Edits to an antibody Fv against a bacterial DM2 domain-containing protein

The target was a bacterial DM2 domain-containing protein: MAAKNNALNKPVNLTPELENVVGKGPMTRAQVTSKVWDHIKANDLQDSKDRRQINPDAKLGAVIGTEQISMFKMTGAVSKHMS

The starting Fv, numbered sequentially along each chain: VH: EVQLVESGGGLVQPGGSLRLSCAASGFTFSLRRMNWVRQAPGKGLEWVGEIYPKNRGYTTHYAESVKGRFTISRDDSKNSLYLQMNSLKTEDTAVYYCARNIVRRRVGGGLIVENGPWGQGTTVTVSS VL: DIVMTQTPLSLSVTPGQPASISCKSSQSVEMIFGNSELNWVLQKPGQSPQRLIYEVSNRFSGVPDRFSGSGSGTDFTLKISRVEAEDVGVYYCMQRLTIRTFGQGTKLEIK

The two are predicted to dock like this:
């Protein structure tokens, strides 16, 4: 199979808040998702009772809010920081 | 080398108390979420509870079966994890293990959070 | 809590023959990227439990390649391609998507 060329491979610009979590852009949406999850796992931000829920730290909270959020809703919140 | 050594187990009557310790070395204890897990004779493993690091407020969570009777604490200056067990019942008879969370790089990229190895365990027997 | 159901609960195998253990979860244990929070643990007689497999199919360091895991969603399998005497013990599946729960265990014996 040939590799797919689609919107996920197109670099996007990031807000300063998102760059504080994932590093300087531009980068692809796939790279952002991977680096957000690296941050979540490195800082133990998944809820112990349901690992689909995220309890943000200060850095990630600047992007997705400080309240617990599902990993599914987090995707939308992160997307607001990409252009 | 990472080491976790549980101690403090023994024989106790129902209604009694025991305090278990877990001495940790070989990693930055103060940054890690720590857990207690137990195994009753002839039964499977059961998660008992956890304690978060200081930067997460030392928050604790417990299995429903032990809530209100067991208290998890830690002393980061001594690299030690504790389990205070009060109002012990015969069903609390088990080998008790401590463990930490580990963050590792997955083959193929990305990070994974996994359980670290368990210690050798310490045996608690609650019997009249 | 997510209930983990193992079959069989006991398995007697001739040395050199394959073994297969099934684990079913009461609900999906799938995370992002399609990976599942499903681990396998072995407890050999008289020993502490030891880690075998994480995220369905990944062996921990030191685990022989005759052990393999597969599955998705709610259905998972641990296979041993050729059972050896040292493989005797109780095998547990465990999910970590929610509060960790273990299957009942499958006792593997040599016949």
């Amino acid at each position: 199979m040939a590799a797919k060329n689609n919107a996920l491979n197109k670099p996007v610009n990031l807000t300063p808040e998102l760059e504080n979590v994932v590093g300087k852009g531009p980068m692809t949406r796939a790279q952002v998702t991977s680096k957000v999850w690296d941050h979540i796992k490195a800082n133990d931000l998944q809820d112990s009772k349901d690992r689909r829920q995220i309890n943000p730290d200060a850095k990630l909270g600047a992007v997705i809010g400080t309240e617990q959020i599902s990993m599914f809703k987090m995707t939308g919140a992160v997307s607001k920081h990409m252009s | 080398e990472v080491q976790l050594v549980e101690s403090g187990g023994g024989l106790v009557q129902p209604g009694g108390s025991l305090r278990l310790s877990c001495a940790a070395s070989g990693f930055t204890f103060s940054l890690r979420r720590m857990n207690w897990v137990r195994q009753a004779p002839g039964k499977g493993l059961e998660w008992v509870g956890e304690i978060y690091p200081k930067n997460r407020g030392y928050t604790t969570h417990y299995a429903e079966s032990v809530k209100g009777r067991f208290t998890i604490s830690r002393d980061d200056s001594k690299n030690s994890l504790y389990l205070q067990m009060n109002s012990l019942k015969t069903e609390d008879t088990a080998v008790y293990y401590c463990a930490r969370n580990i963050v590792r790089r997955r083959v193929g990229g990305g990070l994974i959070v996994e359980n670290g190895p368990w210690g050798q365990g310490t045996t608690v027997t609650v019997s009249s | 809590d997510i209930v983990m159901t193992q079959t069989p609960l006991s398995l007697s195998v001739t040395p050199g023959q394959p073994a297969s253990i099934s684990c079913k979860s009461s609900q999906s244990v799938e995370m992002i990227f399609g990976n599942s929070e499903l681990n396998w643990v072995l407890q050999k007689p008289g020993q502490s439990p030891q880690r075998l497999i994480y995220e369905v199919s990944n062996r921990f360091s030191g685990v022989p390649d005759r052990f393999s895991g597969s599955g998705s969603g709610t259905d998972f399998t641990l296979k041993i391609s050729r059972v050896e005497a040292e493989d005797v013990g109780v095998y547990y599946c465990m999910q970590r998507l929610t509060i960790r729960t273990f299957g009942q265990g499958t006792k593997l014996e040599i016949k």

All structures and binding outcomes here were computed, not measured.

Step 1 made the edit L:T98V in CDR-L3, where threonine had grazed target S48, K49 and D50 (H: and L: mark the heavy and light chains; target residues have no prefix). Against the start, the initial working design, the variant lost on predicted affinity. It had no reliable pose, but valine's lack of a polar group may have suited this polar loop poorly.

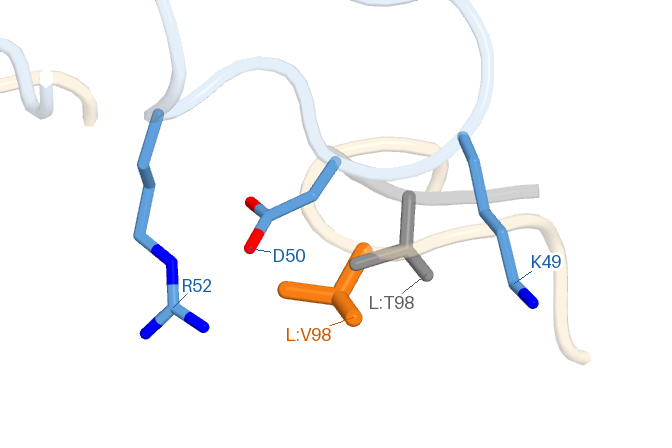
L:T98V near K49, D50 and R52, with the old side chain gray, the new one orange and target residues blue. These views use one predicted model apiece and draw its polar contacts as dashes; a bond that most other predictions lack is treated as absent in the text.

Step 2 combined H:E50Y, L:M31W and L:L97A. H:E50 had hydrogen-bonded to S48, L:M31 had rested against W37, R52 and M71, and L:L97 had touched R52 and paired backbones with R51. Predicted binding was greatly diminished. No dependable pose emerged, leaving crowding and lost packing as possible causes.

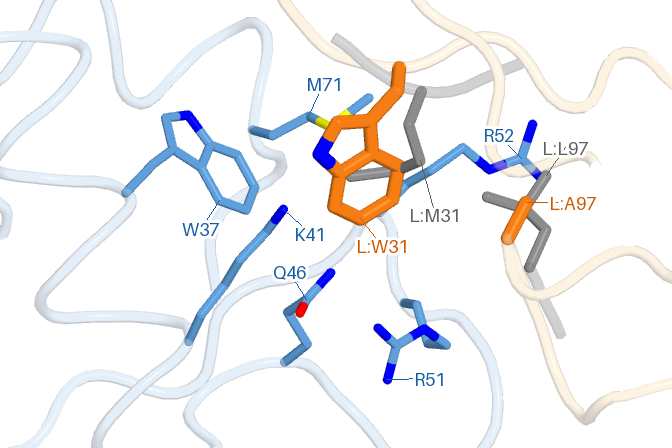
L:M31W and L:L97A with W37, R51, R52 and M71.

Step 3 tried H:R33Y, H:E50Q and L:F33K, whose original residues had, respectively, formed a salt bridge with D44, hydrogen-bonded to S48 and touched T33. Binding was expected to be on par with the working design's. H:Y33 lay against D44 and H:Q50 kept the S48 bond, while L:K33 had no lasting contact. New packing may have offset the losses.

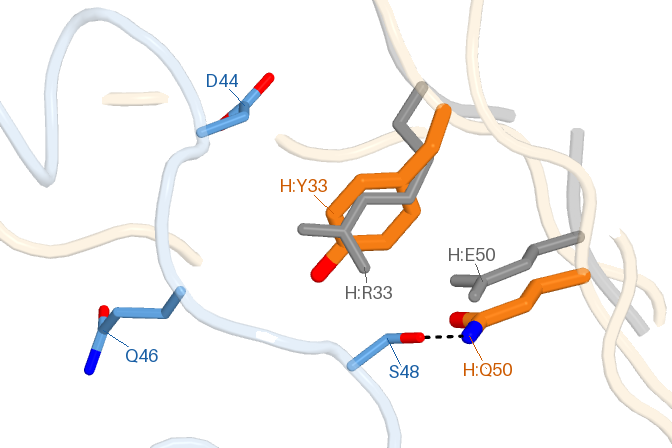
H:R33Y and H:E50Q with D44, Q46 and S48.

Step 4 introduced L:Q27W, L:F33T and L:I99T. The glutamine had lacked a steady partner, the phenylalanine had touched T33, and the isoleucine had leaned on K49. This variant was predicted to bind much worse. It could not be placed reliably; shrinking two hydrophobic side chains was a plausible cause.

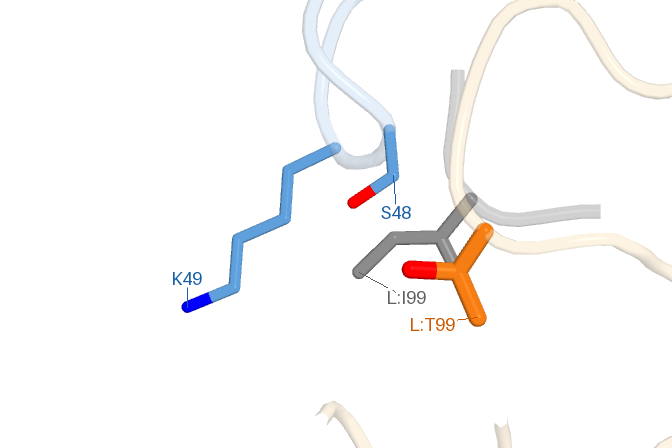
L:I99T with S48 and K49.

Step 5 changed that neighbour of K49 alone, with L:I99E. Relative to the working design, the edit weakened the modelled association. No trustworthy pose resulted. The position probably favored nonpolar contact with the lysine over an opposite charge.

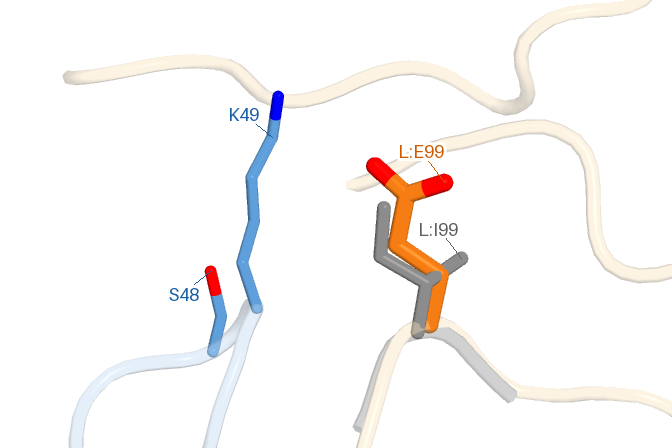
L:I99E with S48 and K49.

Step 6 made H:R104Y in CDR-H3, where arginine had held no steady contact. The predicted effect on affinity was strongly beneficial, and the variant became the working design. Tyrosine settled against K41, L:E55 gained a salt bridge to K41, and H:R106 reached D38 and A42, although H:V113 left K41 and the backbone bonds from H:L111 to K41 and L:R96 to R51 disappeared. A neutral ring likely suited the lysine's hydrocarbon stem better than another positive charge did.

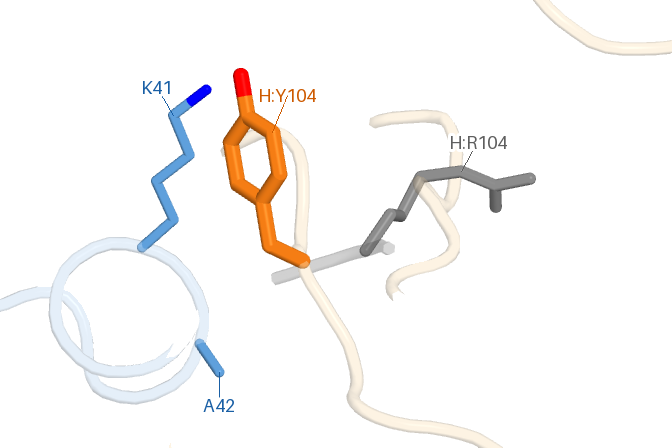
H:R104Y with K41 and A42, the old binder laid onto the new pose.

Step 7 tested H:E50Q alone, the glutamate by now only brushing S48. Against the working design, the variant lost heavily on predicted affinity. It had no reliable pose, and so faint a contact did not explain the loss. The same edit had been tolerated in step 3, suggesting that its surroundings mattered.

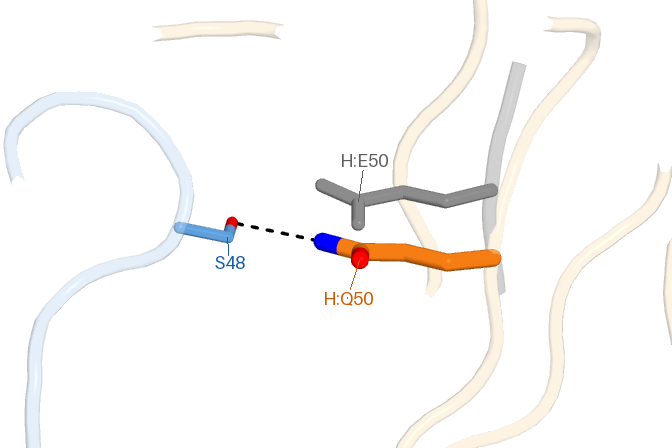
H:E50Q with S48.

Step 8 examined L:M31F, L:R96S and L:T98S. The methionine had contacted W37, R51 and M71, the arginine had lain against the like-charged R51, and the threonine had grazed K49. Predicted binding was essentially unaffected. L:F31 met W37 and K41, L:S96 scarcely reached R51, and L:S98 hydrogen-bonded to the K49 backbone. Gains and losses may have cancelled, and the edits were not kept.

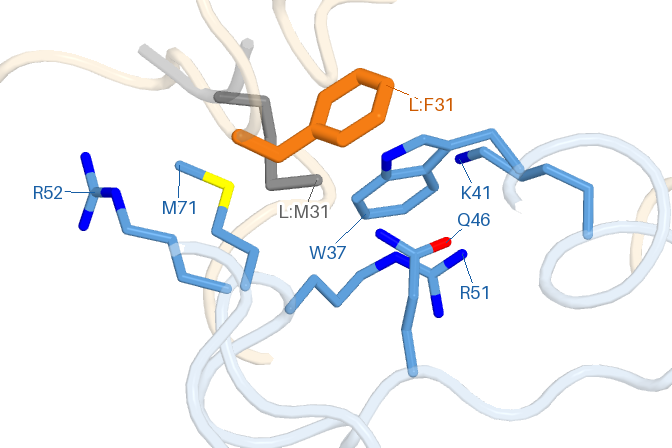
L:M31F with W37, K41, R51 and M71.

Step 9 made H:R106N, replacing a CDR-H3 arginine that had stretched across D38, H39 and A42. Binding was expected to be far weaker than the working design's. The pose was uncertain, but asparagine was probably too short to cover this helix, and it lacked a charge to complement D38.

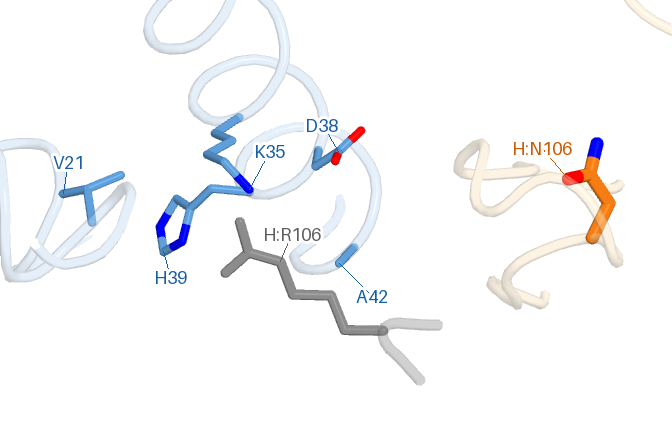
H:R106N with D38, H39 and A42, the variant laid onto the earlier design's pose.

Step 10 tried L:T98K, where threonine had only skimmed K49. This variant was predicted to bind better and became the working design. Lysine lay along K49 and D50, while L:I99 paired backbones with S48 and regained K49; H:R56 lost its bond to D44, and H:R106 left A42. Unlike valine or serine, lysine offered reach and a positive charge near D50, which may have helped, though no salt bridge appeared.

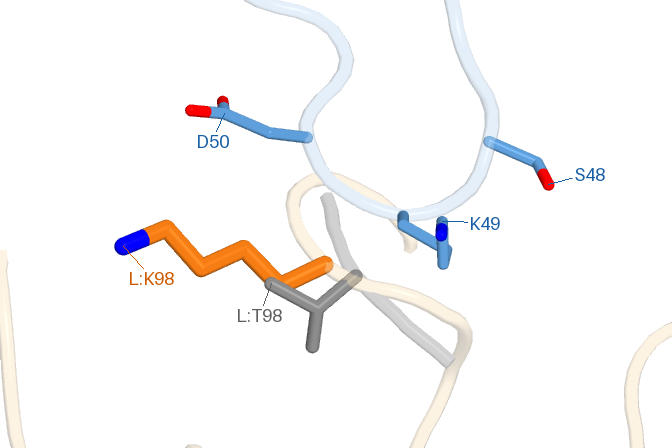
L:T98K with S48, K49 and D50.

Step 11 made L:L97I. Leucine had paired backbones with R51 and rested against R51 and R52. The edit did not appreciably alter the modelled association and was set aside. Isoleucine kept all those contacts, presumably because it matched leucine in size and hydrophobicity.

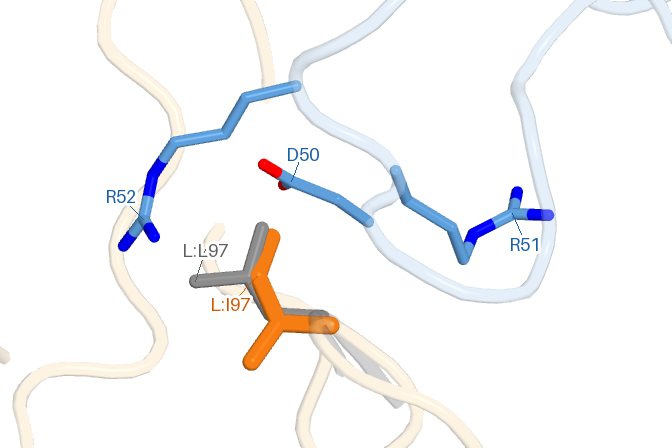
L:L97I with D50, R51 and R52.

Step 12 introduced L:I32Y in CDR-L1, where isoleucine had touched W37. No real effect on affinity was expected, and the working design stood. Tyrosine kept W37 and also reached T33, suggesting room for a ring but little reward for it.

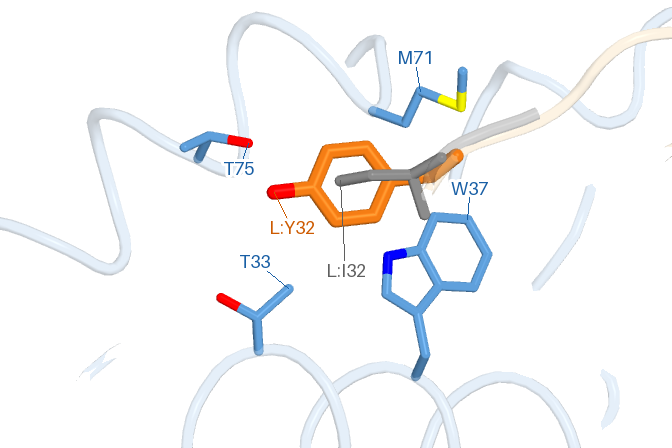
L:I32Y with T33, W37, M71 and T75.

Step 13 combined H:Y104F, L:V29P and L:F33L. The tyrosine had leaned on K41, the valine had grazed R52, and the phenylalanine had covered T33 and S34. Against the working design, the variant roughly tied on predicted affinity and was not kept. H:F104 held K41, while neither L:P29 nor L:L33 made steady contact, so the old contacts at those two positions seemed dispensable.

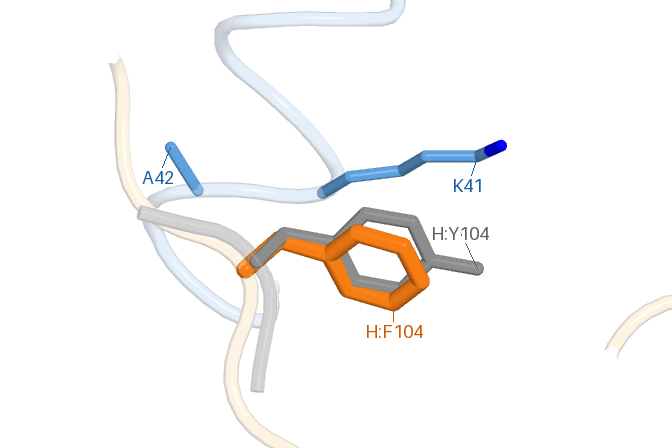
H:Y104F with K41 and A42.

Step 14 examined L:S28M, L:L97R and L:I99E. The serine had brushed R52, the leucine had engaged R51 and R52, and the isoleucine had paired backbones with S48 while touching K49. Predicted binding was sharply diminished. L:M28 still only brushed R52. L:R97 gained a salt bridge with D50 but sat near the positive R52, and L:E99 lost the backbone bond and most contact with K49. Repulsion and a looser hold on the loop could both have contributed, the latter in keeping with step 5.

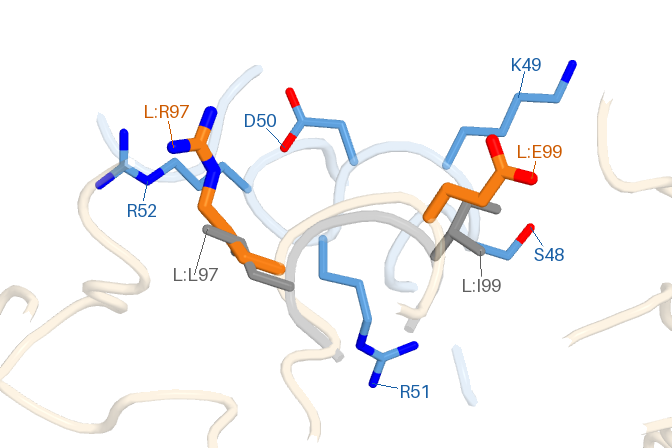
L:L97R and L:I99E with S48, K49, D50, R51 and R52.

Step 15 tried H:Y104E, L:M31F and L:E37D. The tyrosine had touched K41; the methionine had nestled among W37, R51, R52 and M71; and the glutamate had bonded to Q46 and formed a salt bridge with R51. Binding was expected to be much weaker than the working design's. H:E104 touched K41 without a salt bridge, L:F31 made only glancing contacts, and the shorter L:D37 kept its bridge but lost Q46. Poorer fit was a likely cause, though no single edit could be blamed.

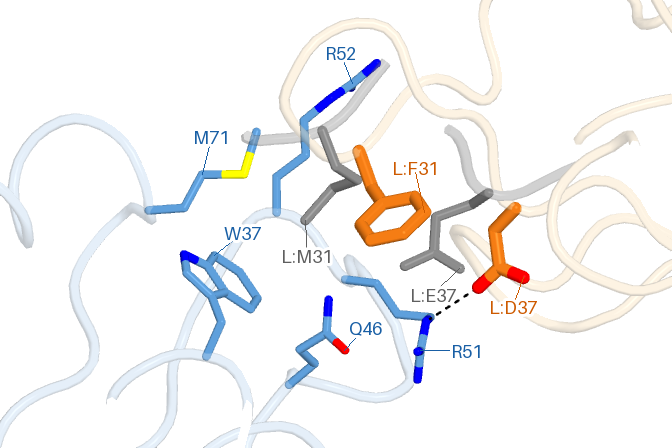
L:M31F and L:E37D with W37, Q46, R51, R52 and M71.

Step 16 isolated H:Y104F, removing the hydroxyl from the ring beside K41. This variant was predicted to bind about the same, and tyrosine stayed. Phenylalanine also rested on K41, implying that the ring mattered more than the hydroxyl.

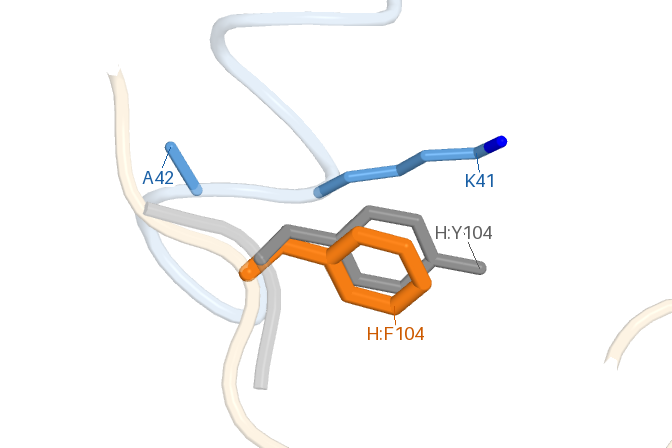
H:Y104F beside K41 and A42.

Step 17 combined H:Y52N and H:R56T in CDR-H2 with L:V29L. The tyrosine had pressed against S48 and hydrogen-bonded to it, the arginine had bonded to the N55 backbone, and the valine had grazed R52. Together the edits strengthened the modelled association and entered the working design. H:N52 kept a bond to S48, H:T56 had no steady partner, and L:L29 still grazed R52. Elsewhere, L:I32 gained T33, H:H61 lost its S48 bond, and H:R33 no longer sat near R51. Reduced repulsion may have helped, but the contacts gave no clear explanation.

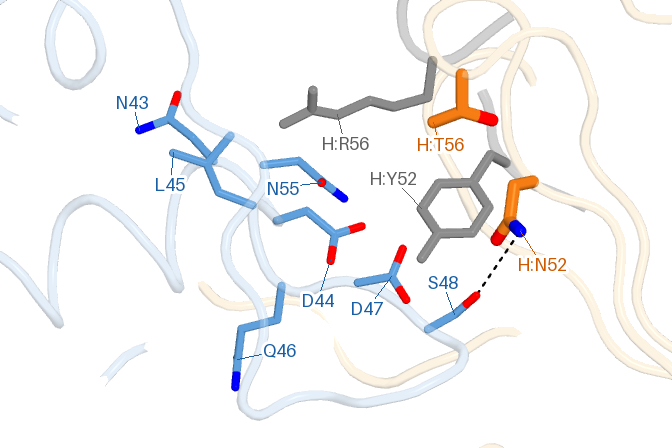
H:Y52N and H:R56T with D44, S48 and N55.

Step 18 made H:Y104R, returning arginine to where tyrosine had lain against K41. The predicted effect on affinity was strongly detrimental. Arginine found no steady contact, H:N52 lost its S48 bond, and H:R106 left D38. This mirrored step 6 and suggested that the ring also steadied contacts beyond its own.

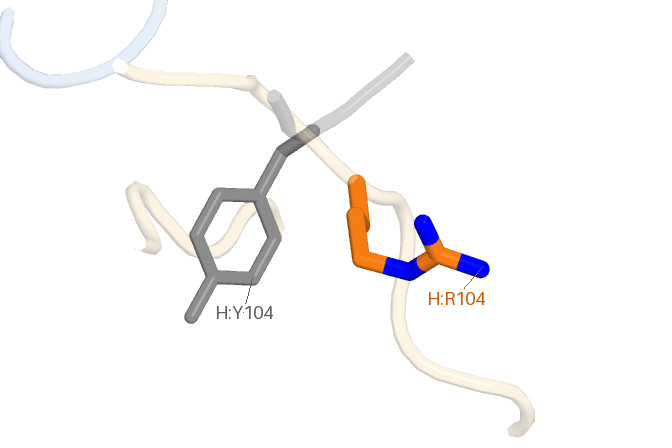
H:Y104R, with the old binder laid onto the new pose.

The best design was that of step 17, carrying H:Y52N, H:R56T, H:R104Y, L:V29L and L:T98K. Its interface was modelled with confidence, and it was predicted to bind far better than the start.

Its sequence: VH: EVQLVESGGGLVQPGGSLRLSCAASGFTFSLRRMNWVRQAPGKGLEWVGEINPKNTGYTTHYAESVKGRFTISRDDSKNSLYLQMNSLKTEDTAVYYCARNIVYRRVGGGLIVENGPWGQGTTVTVSS VL: DIVMTQTPLSLSVTPGQPASISCKSSQSLEMIFGNSELNWVLQKPGQSPQRLIYEVSNRFSGVPDRFSGSGSGTDFTLKISRVEAEDVGVYYCMQRLKIRTFGQGTKLEIK

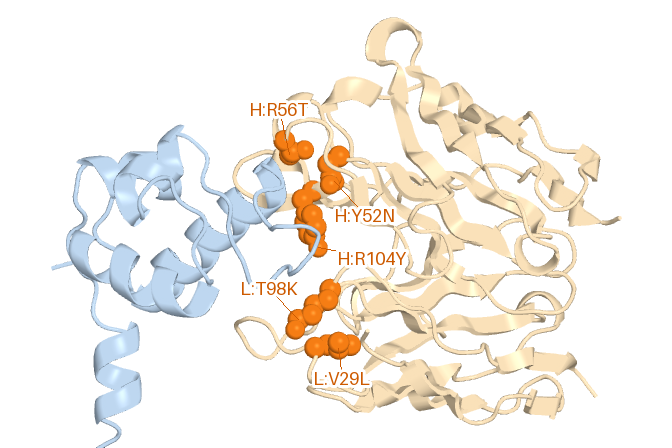
The final complex, with the target pale blue, the binder pale orange and side chains that differ from the start as orange spheres.

Along the target helix, the predictions favored an aromatic ring at H:104 against K41, either tyrosine or phenylalanine, and a long, positive arginine at H:106 beside D38. Along the loop from S48 to R52, they favored lysine at L:98, flanked by leucine or isoleucine at L:97 and isoleucine at L:99, both flanking residues pairing backbones with the target. Glutamate at H:50 was best retained near S48, while H:N52, H:T56 and L:L29 were favored only as a group. L:M31 against W37 and M71, and L:E37 reaching Q46 and R51, also belonged to the favored interface, though neither was varied alone.

The predictions disfavored arginine at H:104, asparagine at H:106, valine at L:98, glutamate at L:99 and, as a lone edit, glutamine at H:50. Beside K41 and K49, they favored packing against the lysines from H:104 and L:99; every variant that put an acid at either position was predicted to bind worse.